Interviewer: What is the target?

Designer: A cyclic nucleotide-binding domain-containing protein from Enterobacterales. The binder is an 80-residue minibinder with two helices. Every structure and outcome here is a computed prediction, with no assay behind it.

Interviewer: The target sequence is: MKNINDSALKERFILTNRLSAIINPSLLATLRLVKIDAGEYLMTQNTYLTHLYFLVDGKLQVERHNPNGTHAVYSFETPFSVVGEMELFSIKKSKAVGSVQALTDSWLLTLPVEAVKEHAMNDPAFLLFMCQNLSHKLLHNSLIHSSGAISVESKLRKFLLIKTQNEGATIQLEKRESLAAMLGVSVRQLNRALIKLAQQGIIQHKNKTLKVINPVRLSDFPADKSELV

The starting binder is: SEDEEEFEEEQEQIEYILEILENLIKLLKKILKEFKLSEKNKRTIKEVLRMLIPLYYFYEGQANEVKKEIEKERKKKKKK

Computed backbone of the complex, before any changes:
Amino acid sequence: MKNINDSALKERFILTNRLSAIINPSLLATLRLVKIDAGEYLMTQNTYLTHLYFLVDGKLQVERHNPNGTHAVYSFETPFSVVGEMELFSIKKSKAVGSVQALTDSWLLTLPVEAVKEHAMNDPAFLLFMCQNLSHKLLHNSLIHSSGAISVESKLRKFLLIKTQNEGATIQLEKRESLAAMLGVSVRQLNRALIKLAQQGIIQHKNKTLKVINPVRLSDFPADKSELV
Amino acid sequence: SEDEEEFEEEQEQIEYILEILENLIKLLKKILKEFKLSEKNKRTIKEVLRMLIPLYYFYEGQANEVKKEIEKERKKKKKK
């Protein structure tokens, strides 16, 4: 990871991504532009979070290595996105929950976590942005169930429900291999589950486009639970 | 067993997500209550809460399902 001393490039990324609207001047003074080469790790699982990162160019992969030696891909990050925000909001853990690897040469704006804690944790604009970003990630990223306990259909229903809440009834599916990996299932199992939901009249599937015909049957939500906390 | 360990790891991951969601919901409610906000920001917070609360209950339901599977695996182990 290299510090990039190009003030014009740094300022262009700040303006393009409207960072001045969410980062106050005290925090902006700590902001650095860095480059990470393809294949290098930005964050390593179980290490302490040192910086908050904003991906402004490139592509990252988020993964976790389980104690049994397996690993799972959680998500891919594309510009503009934030990395490290989950750890920032965890009371019990300040350690990275997953490893983050650059898939391509990538450029990031960085903030020291201590500067964030000192200057931004009482700033409504910053906090609102971070909460919006994290909530969108949780709504878009499926939690991959690595066990066989939860059926492929249940995993698919959950994924589609989250997608529908964010994209509406017509959604674009990832490539089959990527979606199967995100759900922790084989492509054959995924395709079988898609066919089953279509036969039940819950979805209509053509190529990479999916329309949810009956979203009520997709969800197991009781009518009143949406108001509980 | 290997299946029990996988379920326990999944349970830990889900409980971590529930912690994050709970903290986000509490934080957004605190911001809404304690800060002077524009009407636009108030609407945005309420919209985000409307999305997060159902997601919390989804993960809570998943945690309960995984817990049941852990109990089933323990019962299989006792019967053998």

What is the site like?

Designer: It is largely helical. The target offers hydrophobic side chains, including Met86, Phe89, Leu127, Leu128, Leu138 and Leu139, alongside charged ones such as Arg64 and Lys158. Each candidate carries substitutions in the binder and is compared with the parent, the best design so far.

Interviewer: Does Gln13 to Leu improve predicted binding?

Designer: Yes, it improves, making this the parent. On the first helix, leucine keeps glutamine's contact with target Arg64 and adds target Leu143, probably benefiting from a nonpolar neighbour.

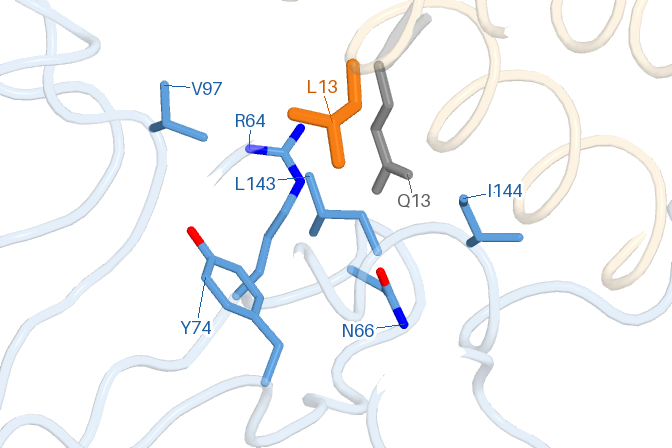
Gln13 to Leu near target Arg64 and Leu143, with the old side chain gray, the new one orange and target residues blue. Each close-up shows one of several predicted models, with close polar atoms joined by dashes; the description keeps to bonds found in a majority of the models.

Interviewer: If we make Glu10 to Gln, Tyr16 to Glu and Leu28 to His, do we lose affinity?

Designer: Yes, predicted affinity falls, and no reliable pose emerges. In the parent, Glu10 hydrogen-bonds to target Ser147, Tyr16 lies against target Met86, Ser90 and Val97, and Leu28 meets target Cys131. Making those last two positions more polar may spoil the packing.

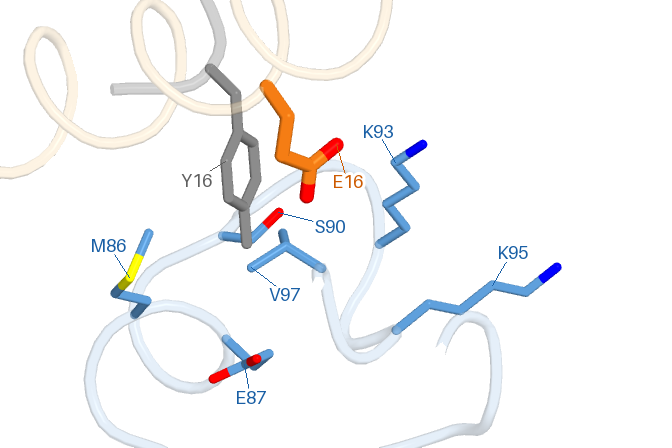
Tyr16 to Glu near target Met86, Ser90 and Val97.

Interviewer: Rate Tyr56 to Phe as positive, negative or null for affinity.

Designer: Null, most likely, so the parent stays. Removing this second-helix hydroxyl loses the contact with target Val229 and shifts the pose, which suggests that contact is dispensable.

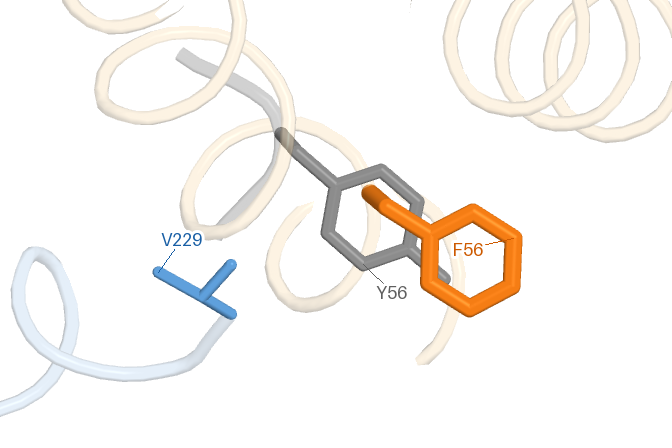
Tyr56 to Phe near target Val229.

Interviewer: Is the candidate with Glu6 to Leu, Pro54 to Glu, Phe58 to Leu and Gln62 to Glu predicted to bind better?

Designer: Yes, predicted better, and all four carry forward. Leu6 gains a contact with target Asn66, and Glu62 trades target Ile150 for Ser146. Leu58 only grazes target Lys158, where phenylalanine packed. Glu54 has no steady partner, but replacing proline may steady the second helix. The credit can't be divided.

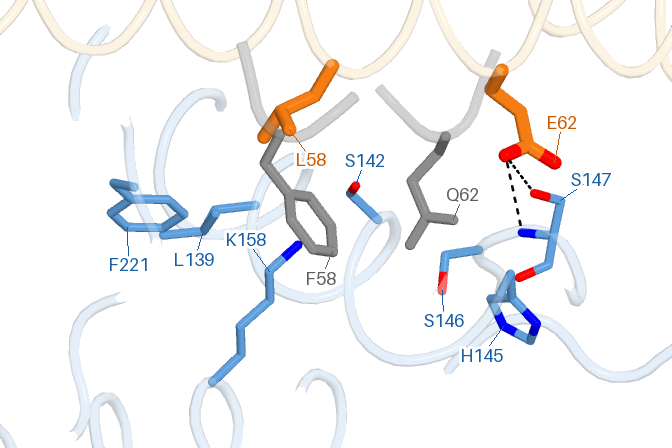
Phe58 to Leu and Gln62 to Glu near target Ser146, Lys158 and Phe221.

Interviewer: Against the parent, do Glu9 to Arg and Leu24 to His improve binding?

Designer: No, predicted binding declines sharply, leaving no trustworthy pose. Glu9 forms a salt bridge with target Arg64, which arginine would be expected to repel. Leu24 nestles against target Phe89, Cys131 and Leu134, an awkward setting for polar histidine. Either could be responsible.

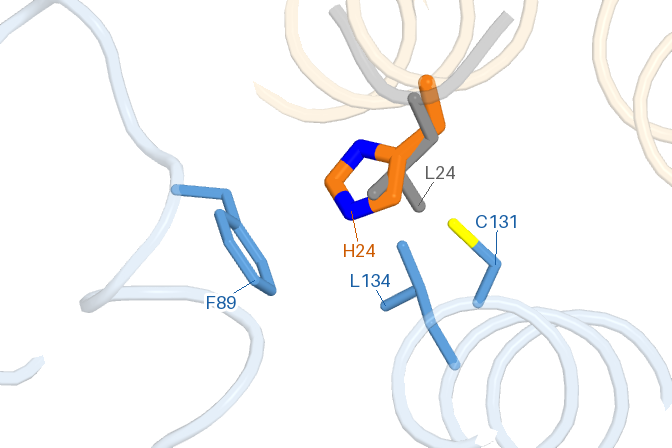
Leu24 to His near target Phe89, Cys131 and Leu134.

Interviewer: Do Leu28 to Met and Met51 to Leu cost affinity?

Designer: No, we gain it in the model, and keep both. Met28 retains target Cys131 and also reaches Leu128, perhaps because it is longer and more flexible. Leu51 rests on target Ser135, as methionine did.

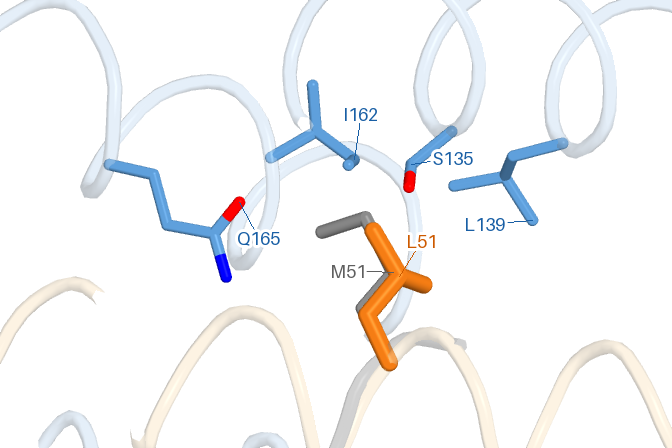
Met51 to Leu near target Ser135 and Leu139, with the old binder overlaid on the new pose.

Interviewer: How would you rate Tyr16 to Leu with Leu27 to Arg?

Designer: Positive, most likely, giving a new parent. Leu16 makes lighter contact than tyrosine, just brushing target Ser90 and Val97. Leu27 lay against target Phe89 and Leu127; arginine keeps Leu127 and hydrogen-bonds to the target's Met121 backbone. Its long stem and polar tip may suit the edge of a hydrophobic patch, though its effect isn't isolated.

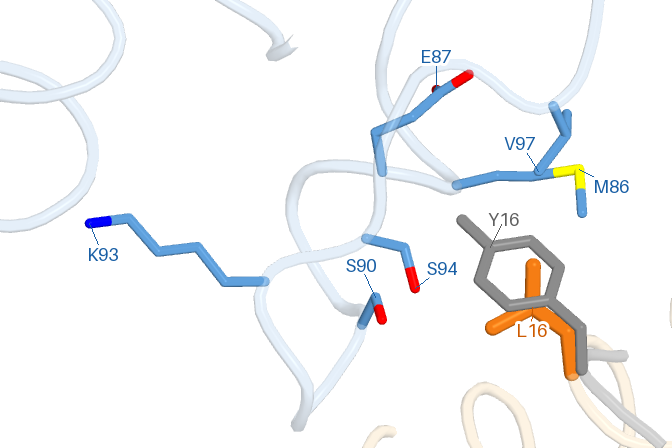
Tyr16 to Leu near target Met86, Ser90 and Val97.

Interviewer: Is Ile17 to Ala with Tyr57 to Glu the better binder?

Designer: No, predicted comparable, so neither is kept. Alanine loses target Met86 and hardly reaches Leu138, while Glu57 gives up target Phe221, Lys225 and Leu228. The pose shifts, and new contacts, including a salt bridge from binder Glu12 to target Lys93, may compensate.

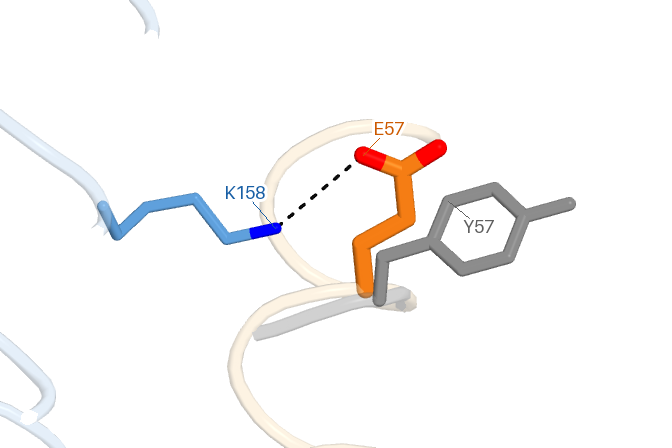
Tyr57 to Glu near target Lys158, with the old binder overlaid on the new pose.

Interviewer: Does binding improve with Lys26 to Pro and Tyr59 to Ile?

Designer: No, computed binding drops steeply, and the pose moves. Position 26 loses target Val229, and proline probably distorts the first helix. Isoleucine loses tyrosine's packing on target Leu138 and Ser142, and has no hydroxyl to bond with the Leu138 backbone.

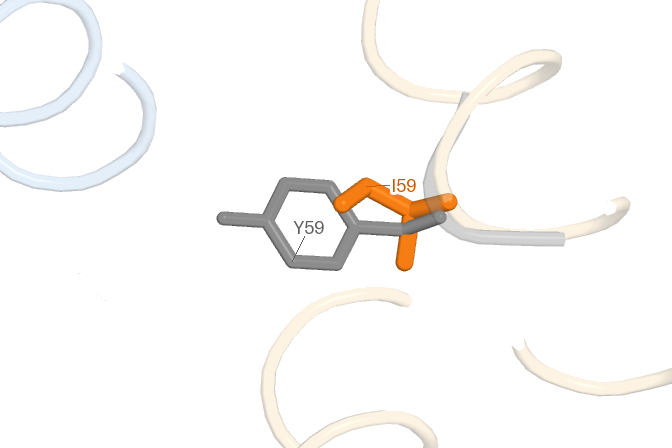
Tyr59 to Ile, with the old binder overlaid on the new pose and no target residue near enough to draw.

Interviewer: If we make Glu9 to Asp and Leu52 to Gln, do we lose affinity?

Designer: No, modelled affinity holds, and the parent stands. The shorter acid still pairs with target Arg64. On the second helix, Gln52 exchanges packing on target Cys131 for a hydrogen bond to Ser135, apparently an even trade.

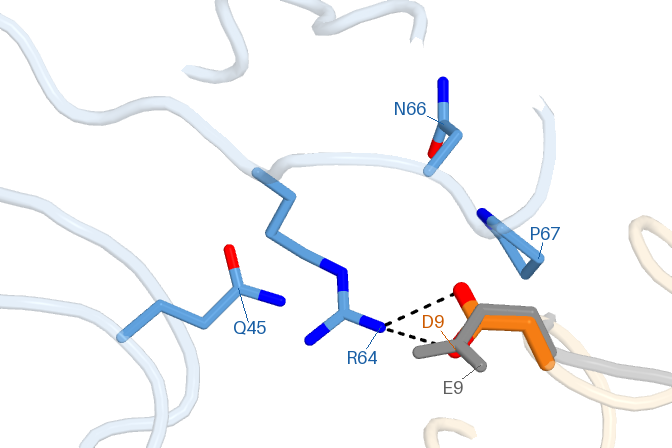
Glu9 to Asp near target Arg64 and Pro67.

Interviewer: Rate Lys26 to Thr with Lys29 to Ser.

Designer: Null, most likely, and neither carries forward. These first-helix lysines lose their contacts with target Val229 and Glu227, the latter already faint. Since Lys26 seems replaceable, the earlier loss points to proline itself or to Ile59.

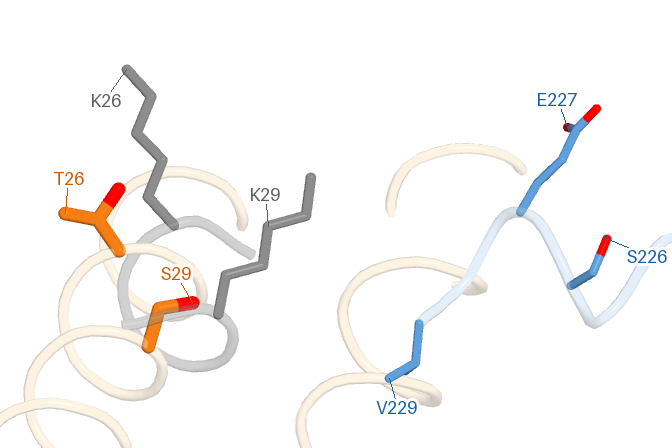
Lys26 to Thr and Lys29 to Ser near target Ser226, Glu227 and Val229.

Interviewer: Do Asn23 to Asp, Ile53 to Thr, Glu54 to Ile and Tyr57 to Asn make a better binder?

Designer: No, predicted comparable, so the parent remains. Asp23 loses a hydrogen bond to the target's Phe89 backbone, plausibly because it cannot donate one, and Thr53 leaves target Ser226. Ile54 swaps a hydrogen bond to target Ser219 for packing on Leu161. Asn57 touches target Ser219 instead of Phe221, Lys225 and Leu228. Gains elsewhere may offset the losses.

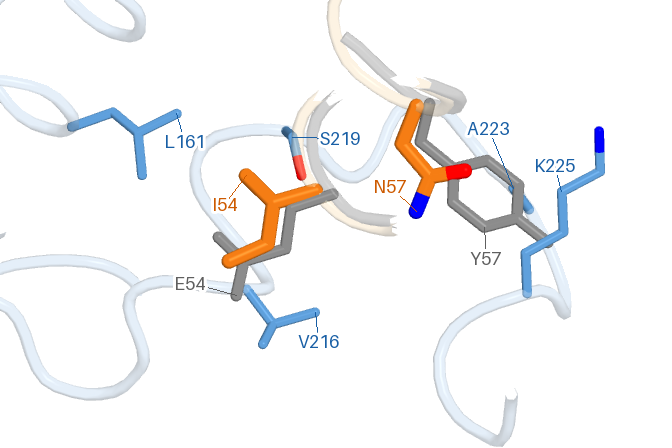
Glu54 to Ile and Tyr57 to Asn near target Leu161, Ser219 and Lys225, with the old binder overlaid on the new pose.

Interviewer: Compared with the parent, do Glu5 to Lys and Ile20 to Val improve binding?

Designer: Yes, predicted binding improves, and both are adopted. Lys5 drops a marginal contact with target Pro67. Val20 keeps isoleucine's partners, target Met86, Phe89 and Ser90, while binder Leu16 now settles against target Met86 and Val97. The smaller valine may let the helix sit more snugly.

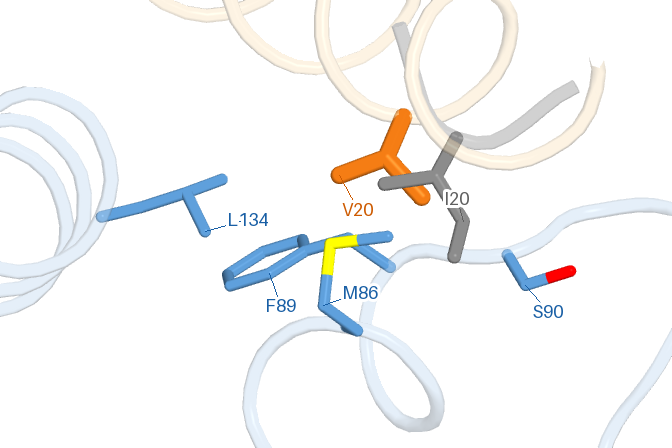
Ile20 to Val near target Met86, Phe89 and Ser90.

Interviewer: Do we lose affinity with Val20 to Tyr and Arg27 to Leu?

Designer: Yes, predicted affinity falls heavily, with no dependable pose. Tyrosine may be too bulky for valine's place against target Met86 and Phe89. Leucine cannot make arginine's hydrogen bond to target Met121, but earlier parents accommodated Leu27, so I suspect tyrosine more.

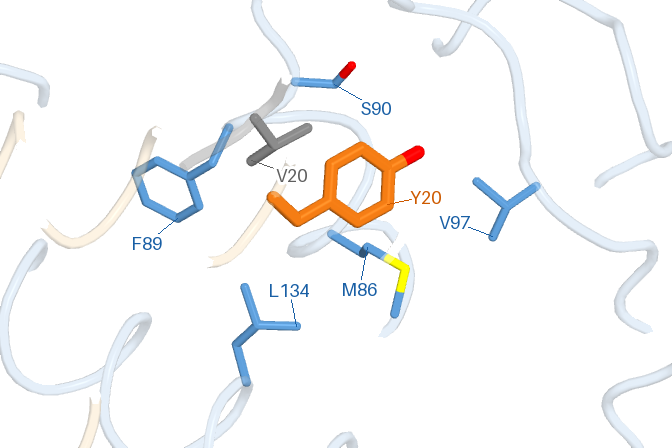
Val20 to Tyr near target Met86, Phe89 and Ser90.

Interviewer: Rate Glu2 to His with Leu55 to Ser.

Designer: Strongly negative, most likely. His2 turns a faint contact with target Asn68 into a hydrogen bond. But Leu55 covers target Ser135, Leu138 and Leu139, and small, polar serine scarcely reaches that surface. Lost hydrophobic packing is the likelier cause.

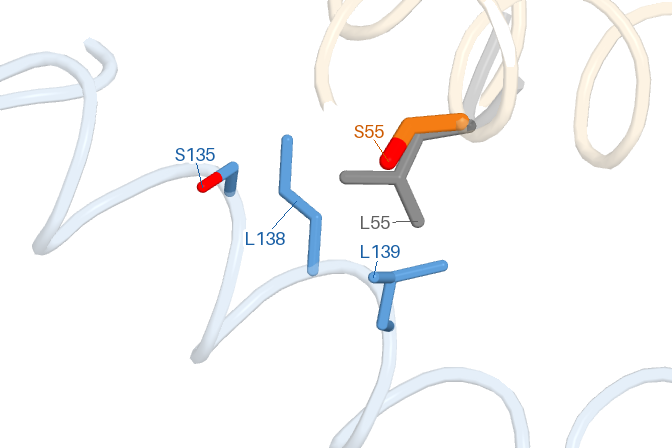
Leu55 to Ser near target Ser135, Leu138 and Leu139.

Interviewer: Is the Glu65 to Ile candidate predicted to be the better binder?

Designer: No, predicted comparable, and it isn't kept. Isoleucine gives up second-helix hydrogen bonds to target Ser151 and Ser154 and only skims Ser147 and Ala149. Those bonds may add little, since water competes for them.

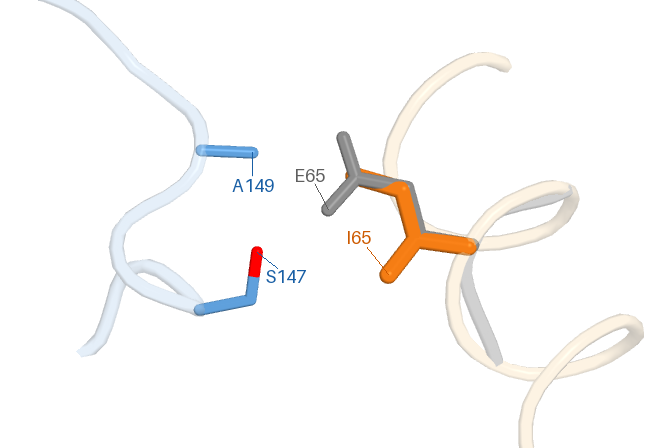
Glu65 to Ile near target Ser147 and Ala149, with the old binder overlaid on the new pose.

Interviewer: Does binding improve with Glu9 to Asp, Ile31 to Ala and Leu55 to Ile?

Designer: Yes, it improves in the model, making this the parent. Asp9 keeps the salt bridge to target Arg64 and adds Pro67. Ala31 retains target Pro124 but loses Leu127, and Ile55 covers the same residues as leucine. These modest contact changes don't clearly explain the gain.

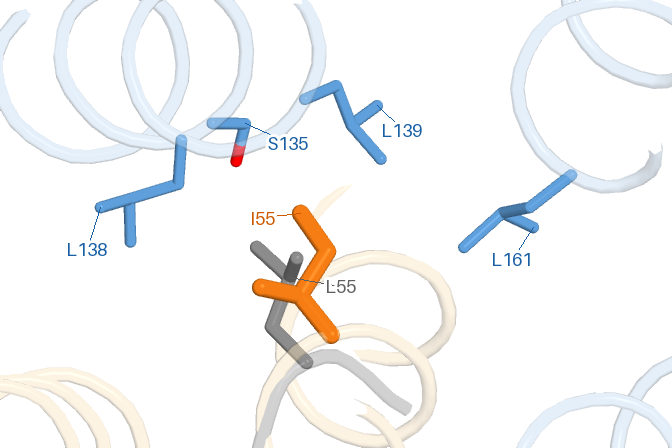
Leu55 to Ile near target Ser135, Leu138 and Leu139.

Interviewer: If we make Glu62 to Asn, do we lose affinity?

Designer: No, predicted affinity is kept, and the parent stays. Neutral asparagine still touches target Ile150 but loses the salt bridge to Lys158, so that charge pair appears optional.

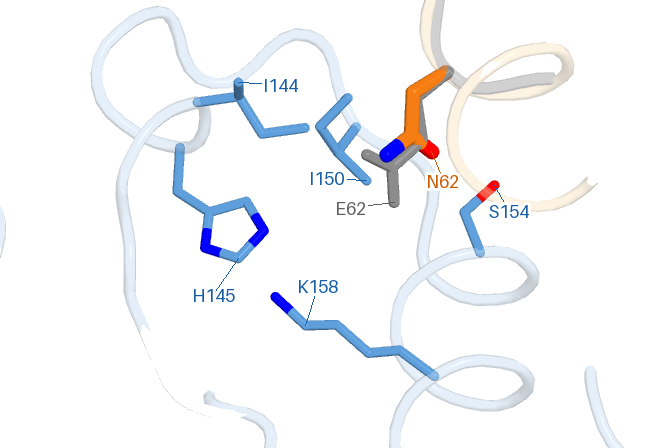
Glu62 to Asn near target Ile150 and Lys158.

Interviewer: Which design is best overall?

Designer: The parent that gained Asp9, Ala31 and Ile55. It is predicted to bind far better than the start, with a confidently modelled interface.

Its sequence is: SEDEKLFEDEQELIELILEVLENLIKRMKKALKEFKLSEKNKRTIKEVLRLLIEIYYLYEGEANEVKKEIEKERKKKKKK

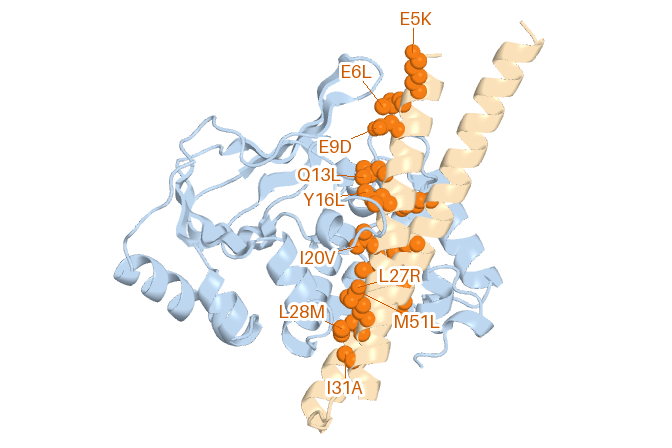
The final complex, with the target pale blue, the binder pale orange and side chains that differ from the start as orange spheres.

Interviewer: What does this target want from a binder?

Designer: The predictions favor hydrophobic packing from both helices. On the first, that means valine or isoleucine at 20 against target Met86 and Phe89, Leu24 and Met28 around target Cys131, and leucine at 13. On the second, it means leucine or isoleucine at 55 over target Leu138 and Leu139, with Tyr59 alongside.

At the edges, they favor an acid at binder position 9 facing target Arg64, and Arg27 reaching the target's Met121 backbone. Binder positions 56, 57, 62 and 65 look more forgiving.

They disfavor bulk at 20, polar residues at 24 or 55, a positive charge at 9 and proline within a helix. Those warnings are inferences, because each substitution came with another.